Interviewer: This site on the YfhH family protein from Salibacterium aidingense mixes exposed hydrocarbon with charged groups, so a binder has to cover the greasy parts without stranding the charges. Our binder is a nanobody, numbered sequentially along its chain.

The target is: MKKKYSQMTEQELWEELADVNEKSKKAEQLGNPSEFAVYEQKRIMAEAYLLNPDDFMSGQRYSLKQEAGTFFVKYYNGVFAWGYREQSDKLEALPISLLGSITPSSI

The starting nanobody is: QVQLVESGGGLVQAEGSLRLSCLVSGDIFDDDLMGWYRQAPGKQREFVARILGRSNTRYADSVRGRFTISKDNSKKTLYLQMGSLQPEDTAVYYCRLLSQDDYWGQGTQVTVSS

Folding the sequences together gives this model.
């Protein structure tokens, strides 16, 4: 069984990401949506561990990379941002790799 | 097909500086993961530095504070500014771009004399 992503070095995460990207591409080309979804989740998680959580700010609203809308971050726990989607009072966790740009506060 | 071409290597005395460039034959996007690796004779290739987006950078401990990675998407070029060079930095330096595909350059030799 492979190492957990949290235990991987930068080099190991790069190699894992390269492998996952190749498998995701193959699953997409073969029309295997279930396999594609598995590898896409692995990509999201591997990218989260490649990022530096210290580059993200609590109390900020971020755009989302894979969907419309924004996410307001209350706090971070490891590679997860905990917060709220627009017009929601349900606390959720998202990998930091899904956060895009800080959205300017309008009010 | 994307190609990566490194340049800027050479012979430099200890405490000297070099700037490596990596020209990319295709477009560079902010979500492309780009970086530098190096391999000294008889050793495994090792991570040096990477950049994601405009400013999300990470460095190997051995080069932190001495090397600076940057990129210019309009010039399709990745850079490594190397300062305070030591003989232990002697290696072939490789550019890597990881997008949907995994691209490596051919390498450029950096030799630091004592």

How are its mutants judged?

Designer: Every structure and outcome is computed rather than measured, with effects inferred by comparing predicted interfaces. Each mutant is compared with the reference, the best design so far.

Interviewer: In the binder's CDR3, Leu98 lies against target Trp14, Leu17 and Ala18, and Asp101 forms a salt bridge with target Lys25. How does p.Leu98Val/p.Asp101Tyr affect recognition?

Designer: Predicted recognition suffers, and no reliable pose emerges. Valine shortens a hydrophobic contact and tyrosine removes a charge pair, so either swap could be responsible.

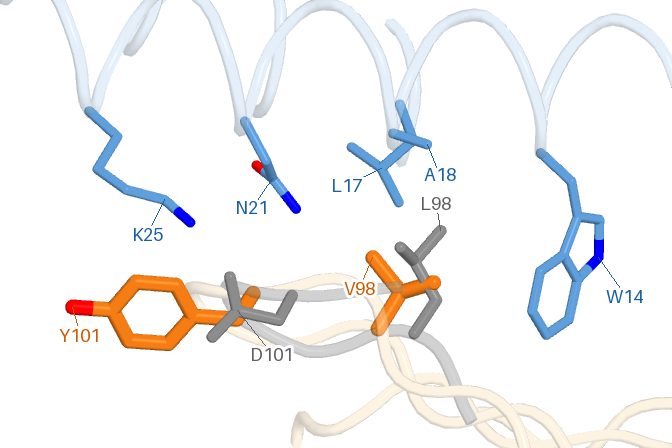
The p.Leu98Val/p.Asp101Tyr swaps, with old side chains gray, new ones orange, and target residues including Trp14 and Lys25 blue. Each close-up shows one of several predicted models, with close polar atoms joined by dashes; the text goes by what most predictions agree on, which may be fewer bonds.

Interviewer: Binder Ser99 hydrogen-bonds through its backbone to target Asn21. Is p.Leu98Ile/p.Ser99His, which also changes the neighbouring leucine, worth pursuing?

Designer: No, it is predicted to bind worse, with its placement uncertain. Isoleucine branches closer to the backbone and histidine adds bulk. Either might distort the loop.

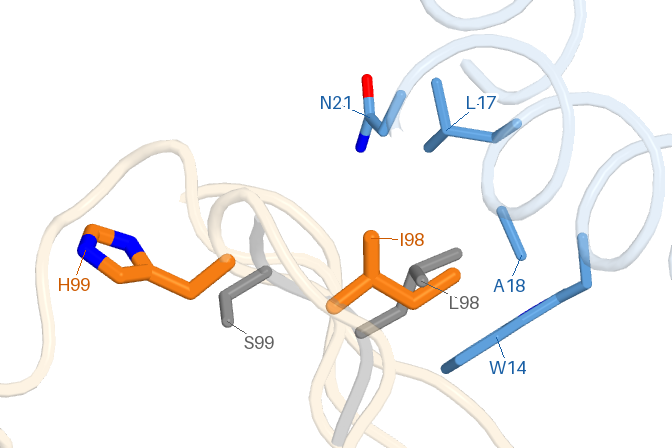
The p.Leu98Ile/p.Ser99His swaps near target Trp14, Leu17, Ala18 and Asn21.

Interviewer: Is binding preserved, improved or reduced when p.Leu98Tyr alone replaces that leucine beside target Trp14?

Designer: Reduced, in the prediction, and the docking is unclear. A rigid ring with a polar tip probably fits this hydrophobic patch less well than leucine.

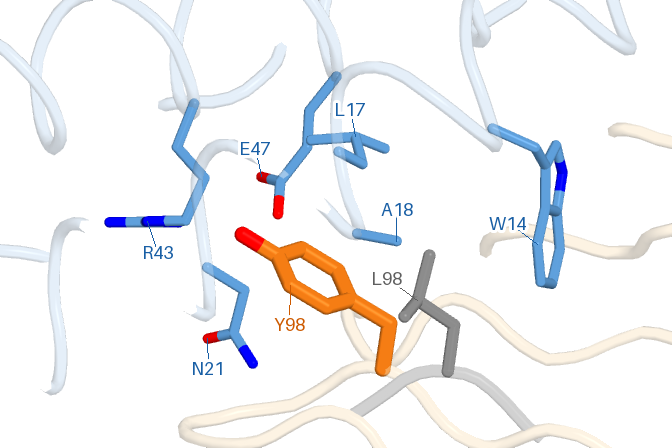
The p.Leu98Tyr swap with target Trp14, Leu17, Ala18, Asn21, Arg43 and Glu47.

Interviewer: What does p.Ser99Tyr do to recognition, at the residue whose backbone meets target Asn21?

Designer: Modelled recognition declines, without a dependable pose. Tyrosine has the same backbone groups, so the old bond doesn't explain this. Its bulk may disturb the loop.

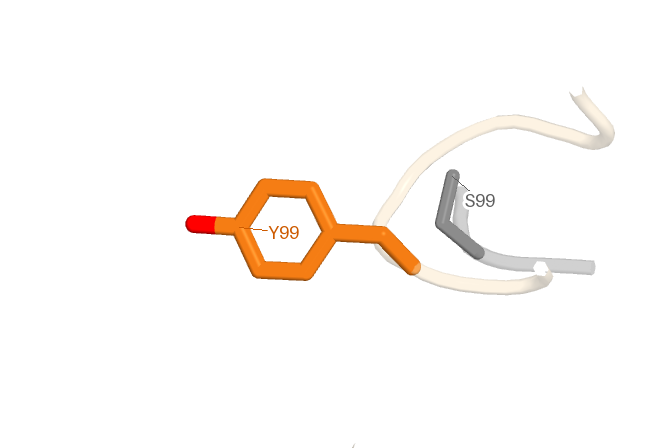
The p.Ser99Tyr swap, with no target residue close enough to draw.

Interviewer: Leu33, in the binder's CDR1, also rests against target Trp14. Is p.Leu33Ile worth taking further?

Designer: No, weaker binding is expected, and the complex is poorly defined. These residues are isomers, which suggests that shape matters here as well as greasiness.

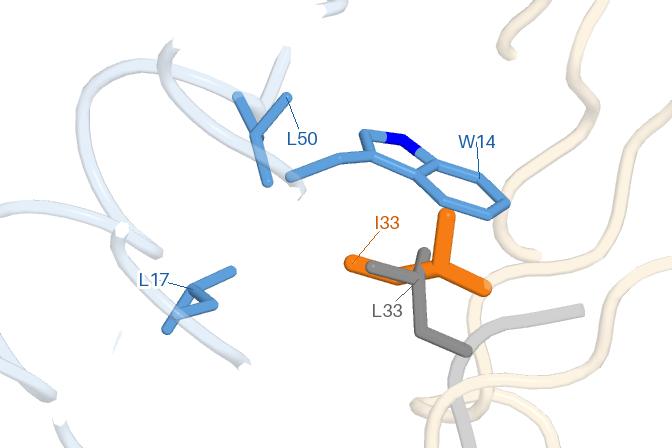
The p.Leu33Ile swap beside target Trp14, Leu17 and Leu50.

Interviewer: Binder Arg96, in CDR3, lies along target Trp14 and pairs with Glu15. Does p.Arg96His preserve, improve or reduce binding?

Designer: It reduces predicted binding and leaves the orientation in doubt. Histidine is shorter and mostly neutral, so it probably cannot sustain the salt bridge.

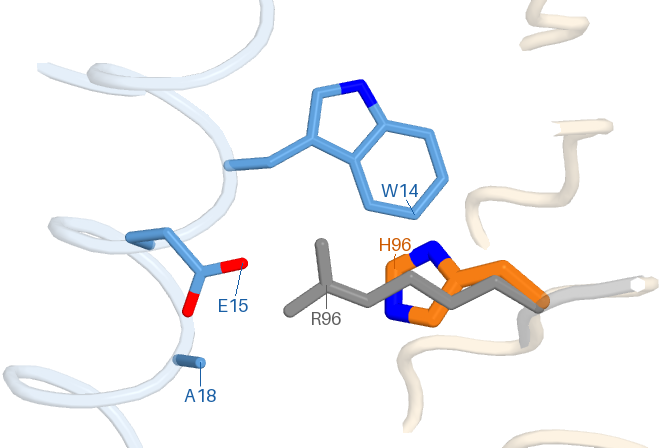
The p.Arg96His swap overlaid on the reference pose, near target Trp14, Glu15 and Ala18.

Interviewer: Help me understand how p.Arg96Lys, at that same contact with target Trp14 and Glu15, affects recognition.

Designer: Computed recognition suffers, and no clear arrangement appears. Lysine keeps the charge, so that alone seems insufficient. Arginine's reach and flat guanidinium may let it serve both ring and acid.

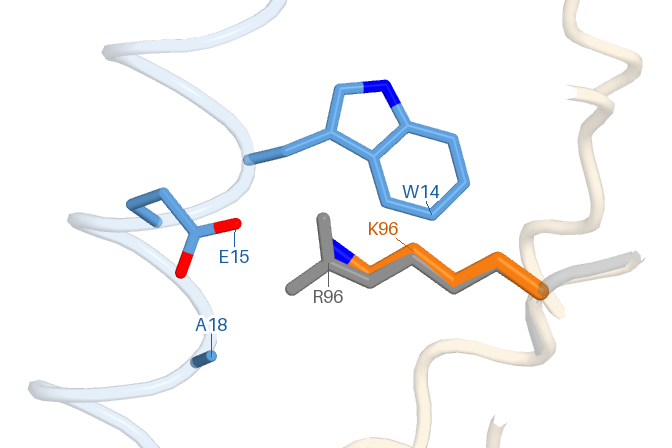
The p.Arg96Lys swap overlaid on the reference pose, near target Trp14, Glu15 and Ala18.

Interviewer: Asn56, in the binder's CDR2, hydrogen-bonds to target Asp55. Is p.Asn56Tyr/p.Leu98Val, which also alters the leucine by target Trp14, worth pursuing?

Designer: No, it is modelled as binding worse, with no trustworthy pose. A polar contact and a hydrophobic one change together, so I can't assign blame.

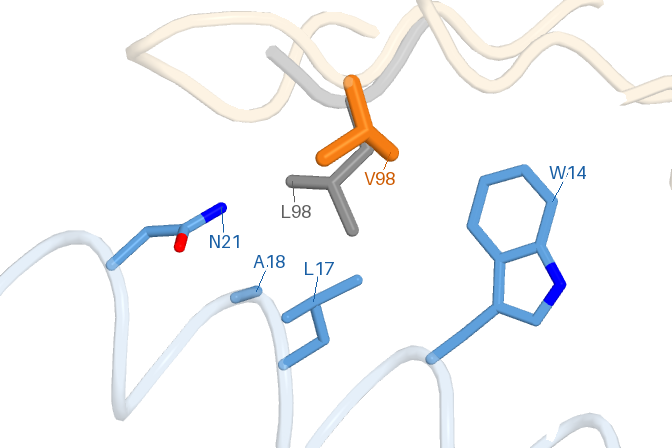
The p.Leu98Val swap of this mutant overlaid on the reference pose, near target Trp14, Leu17, Ala18 and Asn21.

Interviewer: Binder Gln100, in CDR3, only grazes target Asn21 and Lys25. Is binding preserved, improved or reduced after p.Gln100Gly?

Designer: Reduced, by prediction, and the placement is unresolved. Such faint contacts hardly explain it, though glycine may make the loop too flexible.

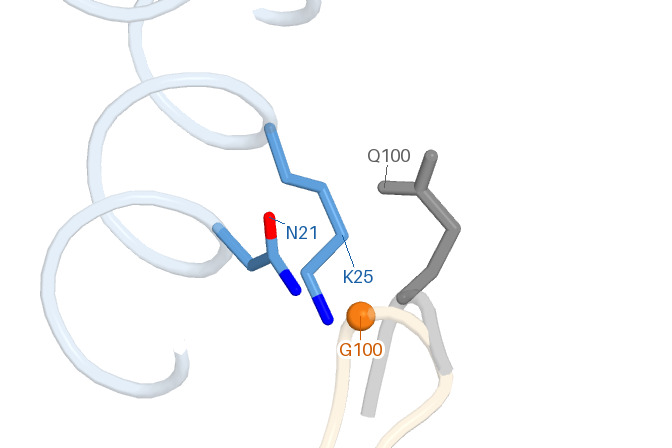
The p.Gln100Gly swap overlaid on the reference pose, near target Asn21 and Lys25.

Interviewer: Further along CDR3, Asp102 just brushes target Ala18. What happens to recognition with p.Asp102Trp?

Designer: It is expected to suffer, and the docking is ambiguous. The old contact offers little explanation. Perhaps aspartate supports the loop's shape.

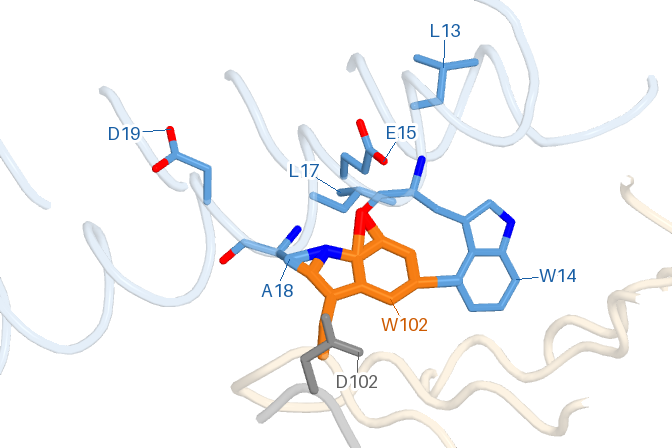
The p.Asp102Trp swap near target Trp14, Glu15, Ala18 and Asp19.

Interviewer: Binder Met34, in CDR1, has marginal contact with target Trp14, while Arg96 meets both that ring and Glu15. Does p.Met34Leu/p.Arg96Ile merit pursuit?

Designer: No, predicted binding is weaker and the pose doubtful. Losing arginine's salt bridge is a plausible cause, given the other swaps there, but the leucine's own effect is unknown.

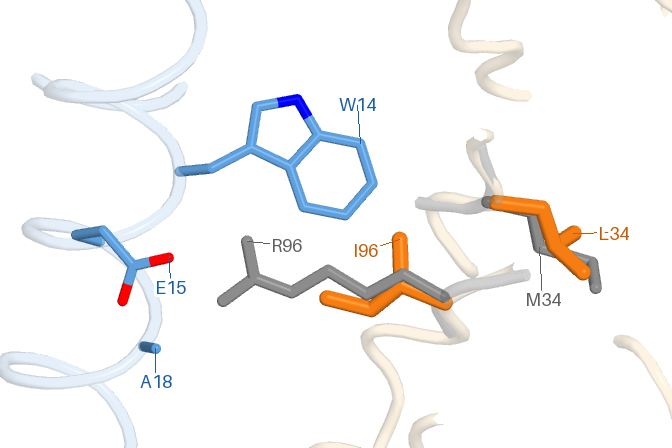
The p.Met34Leu/p.Arg96Ile swaps overlaid on the reference pose, near target Trp14, Glu15 and Ala18.

Interviewer: Arg58, in the binder's CDR2, forms a salt bridge with target Glu10. Where does p.Arg58Pro leave binding?

Designer: Reduced, computationally, with no settled orientation. Proline removes the charge and constrains the backbone, and either could hurt.

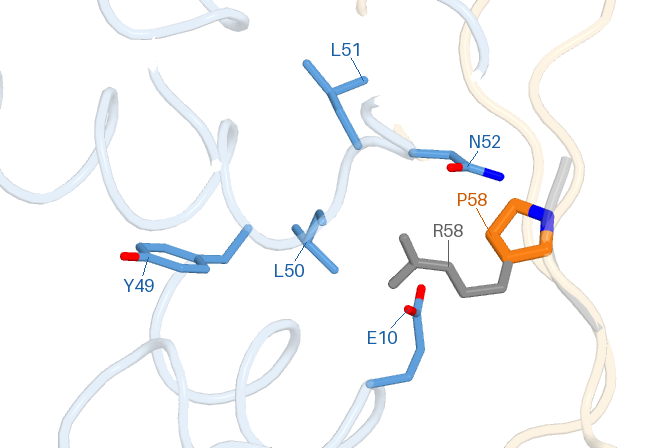
The p.Arg58Pro swap overlaid on the reference pose, near target Glu10 and Tyr49 through Asn52.

Interviewer: Binder Leu33 and Leu98 both contact target Trp14. How does p.Leu33Phe/p.Leu98Asn change recognition?

Designer: Predicted recognition worsens, and the complex is uncertain. Phenylalanine may crowd the tryptophan, or asparagine may be too polar for the patch. The starting design remains the reference.

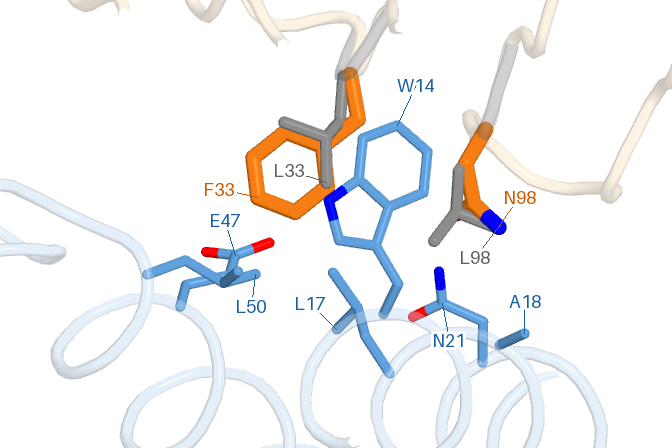
The p.Leu33Phe/p.Leu98Asn swaps near target Trp14, Leu17, Ala18 and Leu50.

Interviewer: Back to binder Gln100, with its faint contacts to target Asn21 and Lys25. Is p.Gln100Arg worth pursuing?

Designer: Yes, it is predicted to bind far better and becomes the reference. Arg100 forms a salt bridge with target Glu28, lies alongside Lys25 and makes a backbone hydrogen bond to it. Elsewhere, binder Arg58 gains contact with target Leu50. Arginine's length and charge probably let it reach an acid that glutamine leaves unused, anchoring this edge.

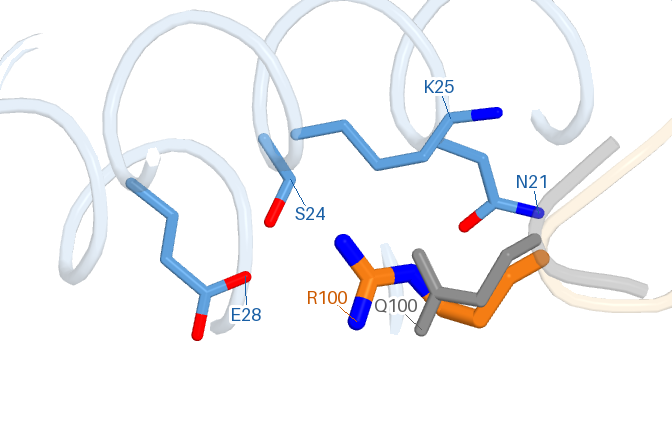
The p.Gln100Arg swap with target Asn21, Ser24, Lys25 and Glu28.

Interviewer: On that reference, is binding preserved, improved or reduced by p.Asp102Gly, at the residue skimming target Ala18?

Designer: Greatly reduced, in the prediction, with no credible pose. The contacts don't account for it. Since both tryptophan and glycine fare poorly, I suspect aspartate helps organise CDR3.

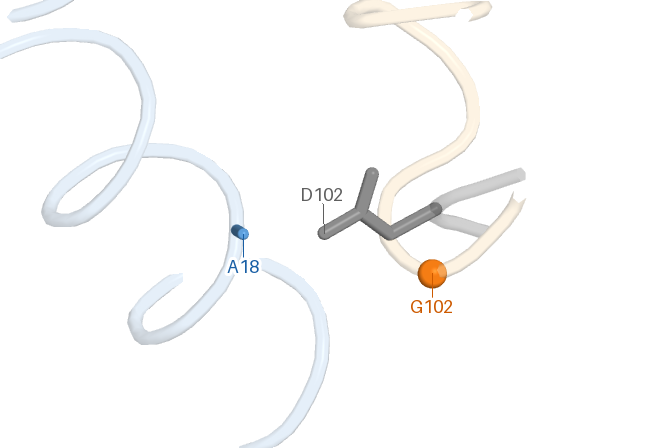
The p.Asp102Gly swap overlaid on the reference pose, near target Ala18.

Interviewer: And how is recognition affected by p.Leu98Arg, where the leucine covers target Trp14, Leu17 and Ala18?

Designer: Modelled recognition suffers badly, and the placement becomes unreliable. A long, charged side chain probably sits poorly on this hydrocarbon surface.

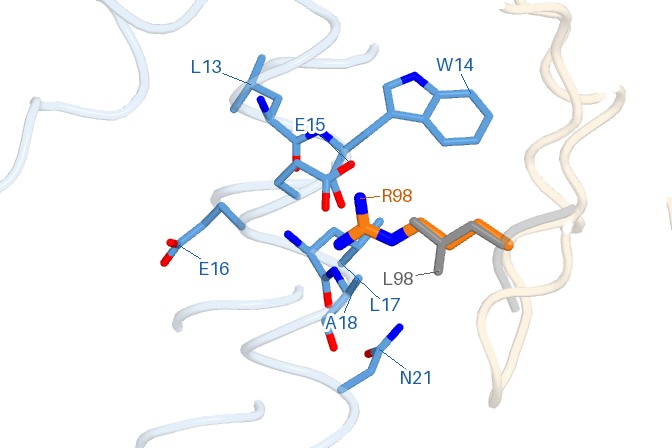
The p.Leu98Arg swap overlaid on the reference pose, near target Trp14, Leu17, Ala18 and Asn21.

Interviewer: Binder Arg50, in CDR2, contacts target Trp14, pairs with Glu10 and hydrogen-bonds to the backbone of target Leu50. Ser99 has its backbone bond to target Asn21. Is p.Arg50Leu/p.Ser99Thr worth pursuing?

Designer: Yes, it is expected to bind better, and both swaps enter the reference. The new leucine still touches target Glu10 and Trp14 but loses both polar links, while Thr99 keeps the Asn21 bond. Binder Leu33 and Leu52 gain contact with target Leu50, and Phe47 with Trp14, although binder Arg45 loses its backbone bond to target Gln11. A snugger hydrophobic centre may outweigh the losses, especially with binder Arg58 available to pair with Glu10. Neither swap is tested alone, so the credit stays with the pair.

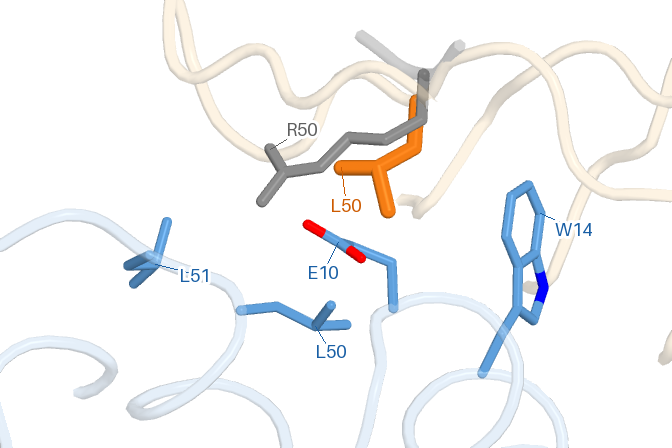
The p.Arg50Leu swap of this mutant with target Glu10, Trp14, Leu50 and Leu51.

Interviewer: Does p.Met34Ile, at the methionine on the fringe of target Trp14, preserve, improve or reduce binding?

Designer: It improves predicted binding and is carried forward. Isoleucine also scarcely reaches Trp14, so direct contact doesn't explain the gain. It might steady the backbone beside binder Leu33.

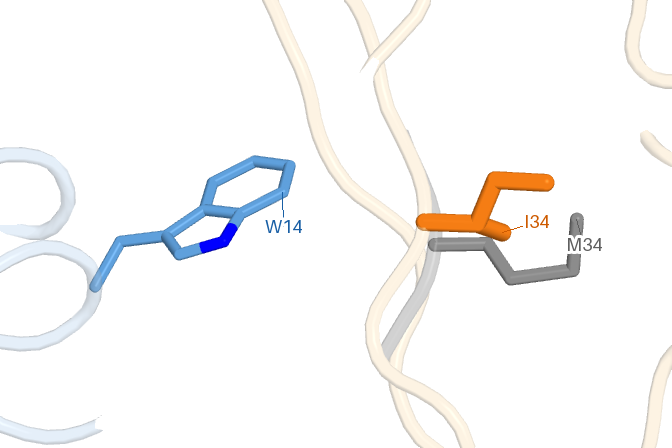
The p.Met34Ile swap beside target Trp14.

Interviewer: Which design comes out best overall?

Designer: The one carrying p.Met34Ile/p.Arg50Leu/p.Ser99Thr/p.Gln100Arg. It is predicted to bind far better than the start, with a confidently modelled interface.

Its sequence is: QVQLVESGGGLVQAEGSLRLSCLVSGDIFDDDLIGWYRQAPGKQREFVALILGRSNTRYADSVRGRFTISKDNSKKTLYLQMGSLQPEDTAVYYCRLLTRDDYWGQGTQVTVSS

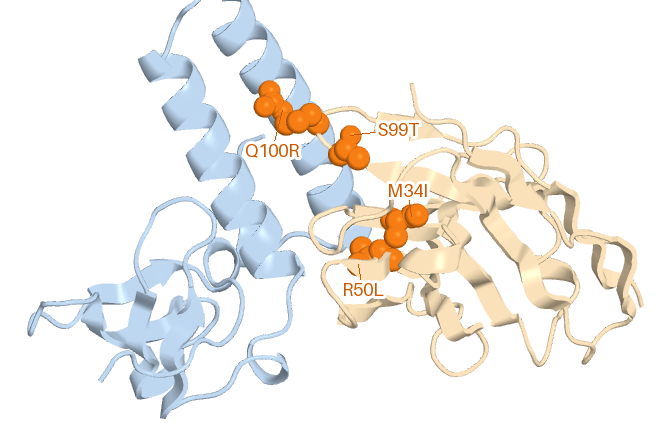
The final complex, with the target pale blue, the binder pale orange and the side chains that differ from the start as orange spheres.

Interviewer: So what does this target want from a binder?

Designer: The predictions favor a closely fitted hydrophobic centre around target Trp14. Binder Leu33, Leu50 and Leu98 supply aliphatic surfaces, and framework Tyr37 and Phe47 add rings. Binder Leu52 extends the cover to target Leu50 and Leu51, while Asn56 and Arg58 hydrogen-bond to the target backbone nearby.

Around that centre, they favor long, complementary charges: binder Arg58 for target Glu10, Arg96 for Glu15 and Arg100 for Glu28. Binder Asp31 pairs with target Lys65 and Asp101 with Lys25, though Asp101 also sits near the like-charged target Glu22. A small residue at binder position 99 suits the backbone bond to target Asn21, and Ile34 and Asp102 are favored despite minimal contact.

They argue against aromatic or charged replacements for binder Leu98, a bulky ring at 99, glycine at 100 or 102, and proline at 58. Even the conservative-looking p.Leu33Ile and p.Arg96Lys are disfavored, so beside target Trp14, keep the shape of a side chain as well as its chemical class.